User: How does this 90-residue minibinder sit on its target, cytidine deaminase?

Target: MDYKNLVSKAFEGRKNAYAPYSNFKVGAAVLAEDGKVYTGCNIENASYGATNCAERTAIFKAISEGNRAIKAIAIVGVENDYTYPCGVCRQVIAEFASKDAEIILGKGESEYIVKTLDELLPGAFTKEDLNK

Starting binder: GPAERRAAEKEADRRLVEWLREAQEIRKDPGVSKAEKRRAARAYRRKFAALRREMIAFYRREGVPPASYPYQHMMQSIEGLLRQVLRLLQ

In silico complex, binder last:
Amino acid sequence: MDYKNLVSKAFEGRKNAYAPYSNFKVGAAVLAEDGKVYTGCNIENASYGATNCAERTAIFKAISEGNRAIKAIAIVGVENDYTYPCGVCRQVIAEFASKDAEIILGKGESEYIVKTLDELLPGAFTKEDLNK
Amino acid sequence: GPAERRAAEKEADRRLVEWLREAQEIRKDPGVSKAEKRRAARAYRRKFAALRREMIAFYRREGVPPASYPYQHMMQSIEGLLRQVLRLLQ
């Protein structure tokens, strides 16, 4: 899958965002180990802590289908800027990311940047740390 | 405005990531005692709490409501990265 296609899938997911309190719509698309793409959108809640991000929606869909690893995730938000995952979502990505997983931040339909997990969550506490 | 908001958010994220890097270095240093790690953890709790108050005050001045995505995104970033720091320092 090329980066532009994954970004396009993230925009498809964004269309279904439930964001009545902010109108800030975010989409995500996960390329999972099964080779399928799973999309997600943010789902706001009047209770702040219950808001669910697009990244978690997409990842948990892939996991609920039996995947245990993701190869890439694309994230798109408001126009004219890149939307980074929040700290909670960075940890969720870290839990399931393959060793070469790429995080693609899209801006509009054709612009993107690629980040590594270490750039976003340096020295992440992982399940390997639990075994040491 | 939006540009000022994004700049403040980027600076907050830079600080959070920097603190995580610092905590990782403390974790890797065999010369740091458990008591010293507990003191460091208390100091990071204070730093994260101060940043949280700073960003809440900033969002109030900018008219960004608590239910909005930018507000909740920042609160979840502070909360999520603090949890990482505290686990590293256990």

Model: The binder's first helix lies along target Leu121 to Gly123, with salt bridges to target Asp81, Arg90 and Asp129. A loop meets target Tyr21, Ser22 and Tyr48, and the third helix runs from target Phe24 past Cys86 to Phe125. All structures and binding effects here are computed, not measured.

User: The start is our first reference. Binder Gln24 touches target Gly123, His73 hydrogen-bonds to the target backbone at Tyr84 and Cys86, and Leu81 meets target Gly87. Do glutamine 24 to glutamate, histidine 73 to phenylalanine and leucine 81 to valine make a poorer binder?

Model: Yes, far poorer in the prediction, with no reliable placement. Phenylalanine cannot form histidine's hydrogen bonds, though any of the mutations could be responsible.

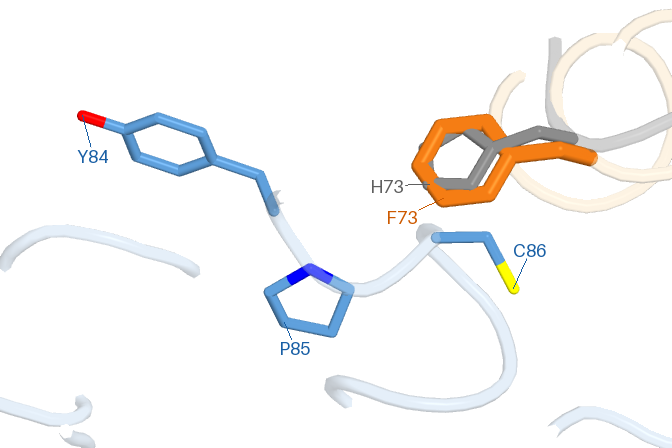
Histidine 73 to phenylalanine, old side chain gray and new orange, with target Tyr84, Pro85 and Cys86 in blue. These views use one predicted model apiece and draw its polar contacts as dashes; the text follows the consensus of the predictions, so the two can differ.

User: Is binding gained or reduced with glutamine 24 to tyrosine and alanine 67 to serine? The originals touch target Gly123 and Tyr21, respectively.

Model: A large gain is predicted, making this the reference. Tyr24 covers target Pro122 and Gly123, while Ser67 only grazes target Tyr21. The ring's broader packing may be the reason.

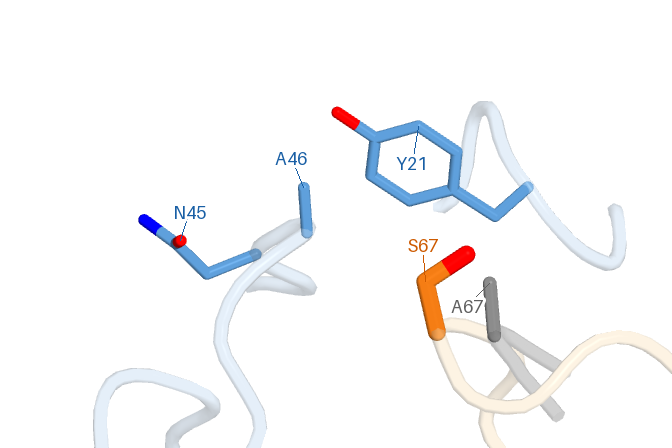
Alanine 67 to serine beside target Tyr21, Asn45 and Ala46.

User: Here Lys10 forms a salt bridge with target Asp81, and Ser68 brushes target Ser22. Do lysine 10 to asparagine and serine 68 to alanine help or hurt?

Model: They hurt predicted binding. Ala68 stays marginal and Asn10 has no stable partner, suggesting the lost charge pair matters.

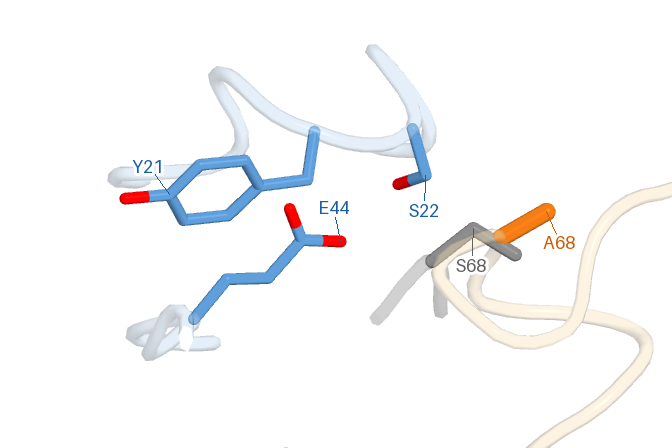
Serine 68 to alanine near target Tyr21, Ser22 and Glu44.

User: Leu20 rests against target Leu121 and Pro122, while binder Ser67 and Ser68 hardly make contact. How do leucine 20 to glutamine, serine 67 to isoleucine and serine 68 to asparagine affect recognition?

Model: Modelled recognition improves greatly, and this becomes the reference. Gln20 keeps the packing and hydrogen-bonds to target Pro122's backbone. Ile67 nestles against target Tyr21, Ala46 and Tyr48, and Asn68 meets target Ser22. Both nonpolar burial and the added bond plausibly contribute.

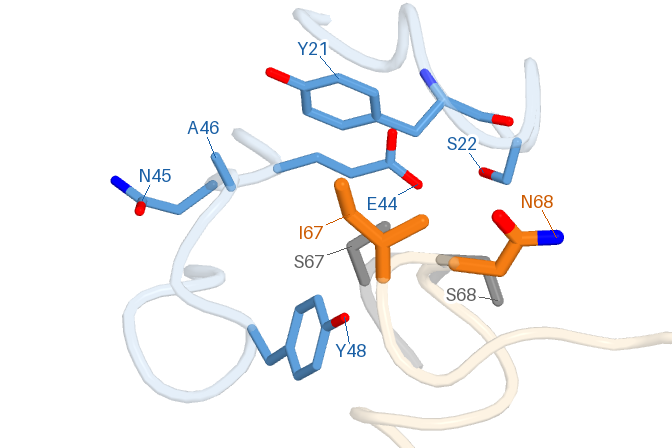
Serine 67 to isoleucine and serine 68 to asparagine with target Tyr21, Ser22, Ala46 and Tyr48.

User: Arg5 skims target Phe24, and Leu88 leans on target Phe125. Would arginine 5 to histidine and leucine 88 to arginine disrupt binding?

Model: Yes, binding is predicted to weaken. His5 makes no lasting contact. Arg88 bonds to the target backbone at Pro122 and Gly123, perhaps competing with binder Gln20, whose hydrogen bond disappears.

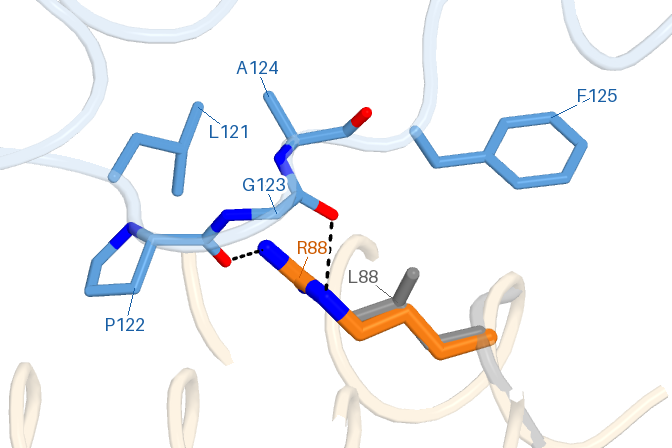
Leucine 88 to arginine alongside target Leu121 through Phe125.

User: Evaluate the effect on affinity of arginine 21 to aspartate, tyrosine 24 to methionine and arginine 87 to tyrosine. The originals contact target Pro122, Gly123 and Phe125, respectively.

Model: Computed affinity decreases sharply. Met24 still meets target Gly123, but Asp21 and Tyr87 scarcely reach target Pro122 and Asp129. Binder Arg27 also loses its salt bridge, so this whole edge seems to loosen.

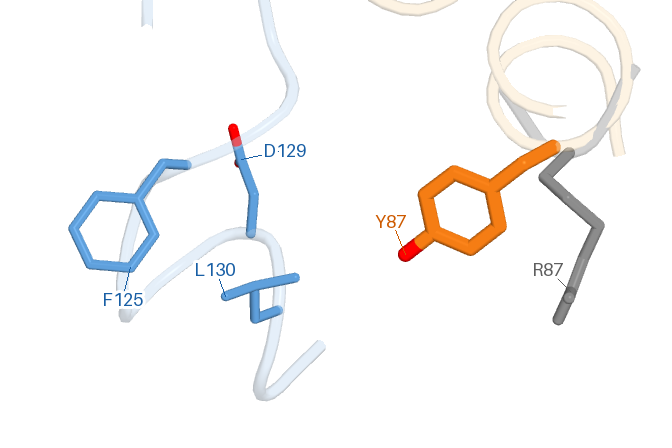
Arginine 87 to tyrosine near target Phe125, Asp129 and Leu130.

User: Arg6 pairs with target Asp81, and Gln20 bonds to target Pro122. Do arginine 6 to leucine and glutamine 20 to asparagine give a poorer binder?

Model: No, a roughly equivalent one is predicted, and the reference stays. Leu6 touches target Asp81 without a salt bridge, and Asn20 keeps the backbone bond. New contacts elsewhere may offset the losses.

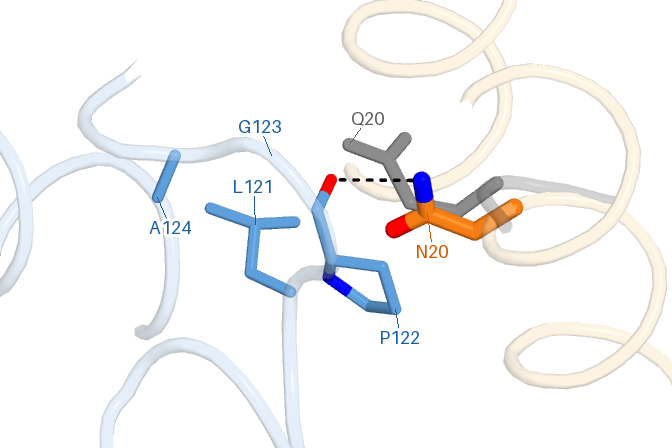
Glutamine 20 to asparagine beside target Leu121 through Ala124.

User: Leu81 sits against target Gly87 and Leu121, and binder Arg87 against target Phe125. Is binding gained or reduced with leucine 81 to tryptophan and arginine 87 to isoleucine?

Model: Predicted binding is greatly reduced. Both positions keep their partners and Trp81 adds target Arg90, but binder Gln76 loses contacts with target Cys86 and Val88. The bulky indole may wedge the helix away.

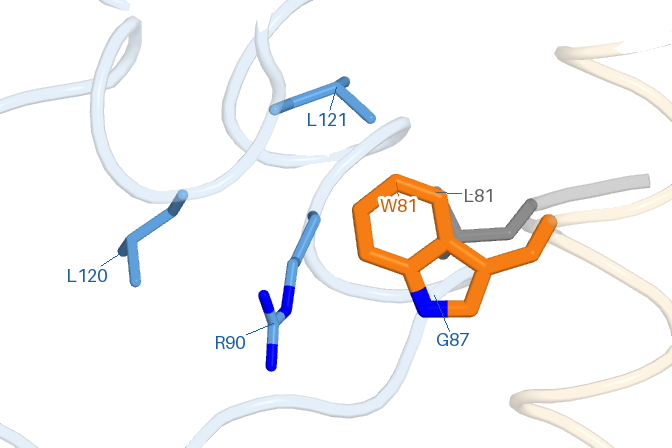
Leucine 81 to tryptophan with target Gly87, Arg90 and Leu121.

User: Leu16 has no regular target partner, whereas Gln84 touches target Gln91, Leu121, Ala124 and Phe125. Do leucine 16 to methionine and glutamine 84 to asparagine help or hurt?

Model: This step is predicted to hurt. Met16 remains uninvolved. Asn84 retains a backbone bond to target Phe125 but packs only against target Leu121, probably because it is shorter.

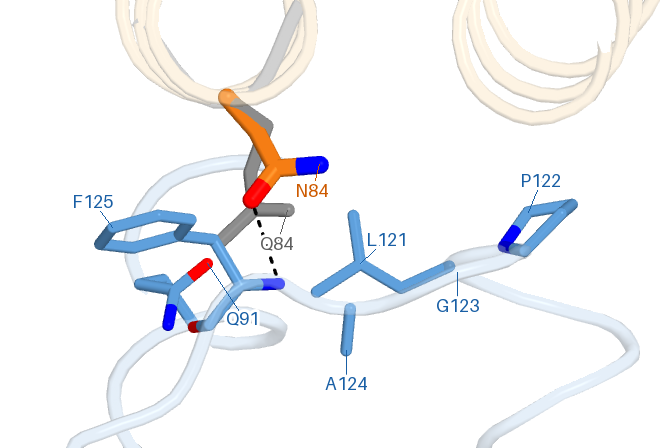
Glutamine 84 to asparagine among target Gln91, Leu121, Ala124 and Phe125.

User: What happens to recognition with arginine 27 to tyrosine, glutamine 72 to leucine and histidine 73 to tyrosine? Arg27 engages target Phe125 and Asp129, Gln72 target Tyr48 and Thr51, and His73 target Tyr84 and Cys86.

Model: Modelled recognition suffers badly, and no dependable arrangement emerges. Removing a salt bridge while crowding histidine's site could explain it.

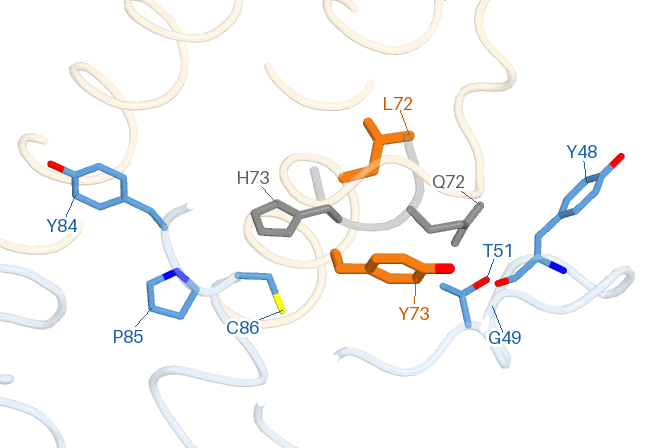
Histidine 73 to tyrosine and glutamine 72 to leucine, overlaid on the reference pose, with target Tyr48, Thr51, Tyr84 and Cys86.

User: Would arginine 5 to lysine and arginine 27 to isoleucine disrupt binding? Arg5 only grazes target Phe24, while Arg27 pairs with target Asp129.

Model: Yes, severe disruption is predicted, with no trustworthy pose. Lysine preserves the charge at a peripheral site, so losing Arg27 is the likelier cause.

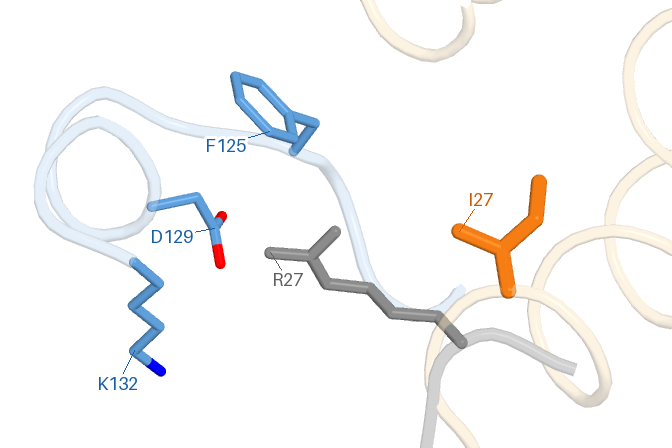
Arginine 27 to isoleucine, overlaid on the reference pose, near target Phe125, Asp129 and Lys132.

User: Pro70 touches target Phe24, and Gln84 bonds to target Phe125's backbone. Evaluate proline 70 to tyrosine with glutamine 84 to phenylalanine.

Model: Expected affinity falls steeply. Tyr70 still meets target Phe24. Phe84 touches target Gln91 and Leu121 but cannot supply the hydrogen bond, which probably contributes.

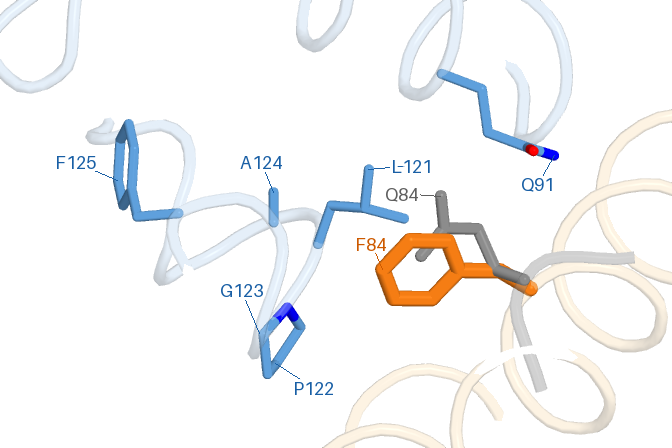
Glutamine 84 to phenylalanine with target Gln91, Leu121 and Phe125.

User: Asn68 contacts target Ser22, and Gln72 target Tyr48 and Thr51. Is the variant with asparagine 68 to valine and glutamine 72 to tyrosine a poorer binder?

Model: Yes, much poorer by prediction. The binder shifts, putting Val68 on target Tyr21 and Tyr72 on target Ser22, while Ile67 loses target Tyr21 and Ala46. The larger ring may not fit the original arrangement.

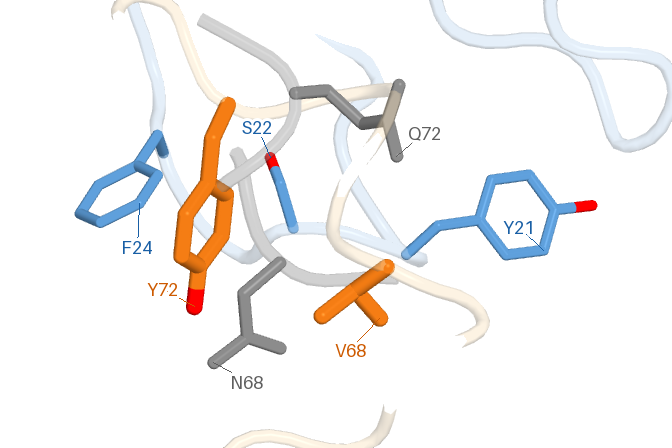
Glutamine 72 to tyrosine and asparagine 68 to valine near target Tyr21, Ser22 and Phe24, with the old binder overlaid on the new pose.

User: Pro66 meets target Tyr48, and Tyr69 lies among target Phe24, Val26, Asn42, Glu44, Thr51 and Cys53. Is binding gained or reduced with proline 66 to phenylalanine and tyrosine 69 to aspartate?

Model: Computed binding is heavily reduced, and the placement is uncertain. Aspartate would presumably leave the ring's pocket empty and repel target Glu44.

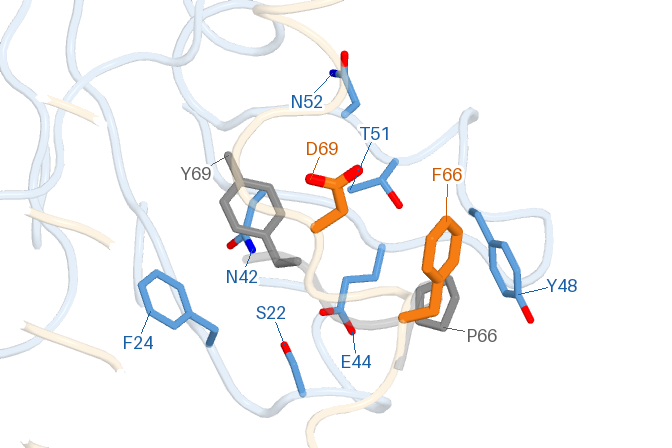
Tyrosine 69 to aspartate and proline 66 to phenylalanine, overlaid on the reference pose, with target Phe24, Glu44 and Tyr48.

User: Arg21 rests on target Pro122, and His73 bonds to target Tyr84 and Cys86. Do arginine 21 to isoleucine and histidine 73 to isoleucine help or hurt?

Model: They hurt predicted binding greatly. Ile21 hardly reaches target Pro122, and Ile73 touches target Cys86 without hydrogen bonds. Binder Gln76 also loses contacts, suggesting histidine helps seat this helix.

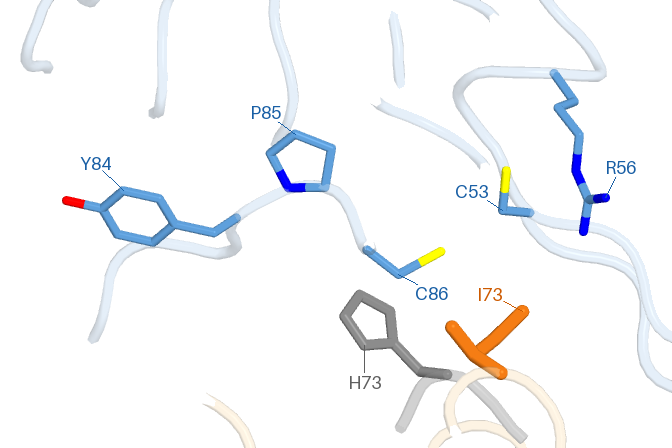
Histidine 73 to isoleucine beside target Tyr84, Pro85 and Cys86.

User: Arg27 and Gln84 both contact target Phe125, and Arg27 pairs with target Asp129. How does recognition respond to arginine 27 to tyrosine and glutamine 84 to methionine?

Model: Predicted recognition suffers severely in this step. Tyr27 meets only target Leu130, and Met84 only target Leu121. That packing apparently cannot replace the lost polar bonds.

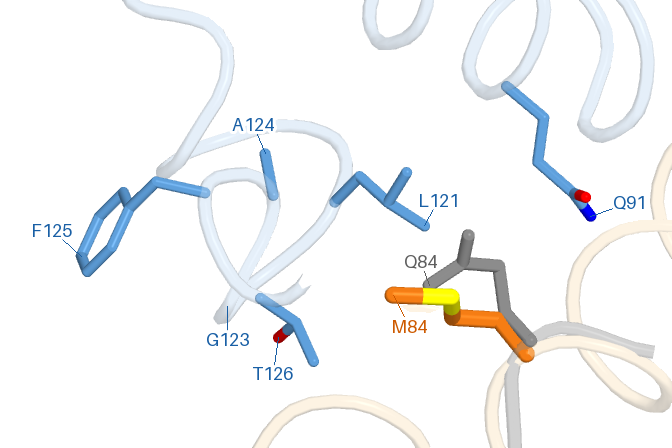
Glutamine 84 to methionine with target Gln91, Leu121 and Phe125.

User: Which design ranks highest, and what does this target want?

Model: The fourth step's design, predicted to bind far better than the start, carries Gln20, Tyr24, Ile67 and Asn68: GPAERRAAEKEADRRLVEWQREAYEIRKDPGVSKAEKRRAARAYRRKFAALRREMIAFYRREGVPPINYPYQHMMQSIEGLLRQVLRLLQ

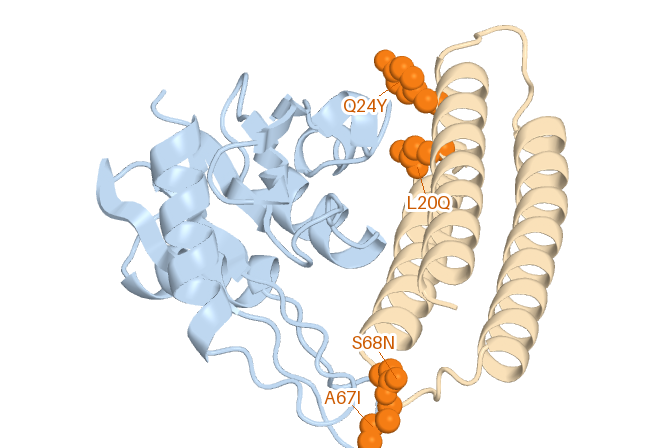
The final complex, target pale blue and binder pale orange, with side chains that differ from the start as orange spheres.

On the binder's first helix, the predictions favor an amide at 20 to bond with target Pro122, tyrosine at 24 over target Gly123, and arginines at 21 and 27, the latter pairing with target Asp129. In the loop, they favor nonpolar Ile67 against target Tyr21 and Tyr48, with Asn68 beside it. On the third helix, they favor aromatic Tyr69 in its pocket, His73, Gln76 and Gln84 bonding to the target backbone, and leucines at 81 and 88.

They disfavor new aromatic bulk at binder positions 72, 73, 81 and 84, charge at 69 or 88, and removing Arg27. Because mutations come in groups, each single-position preference remains an inference.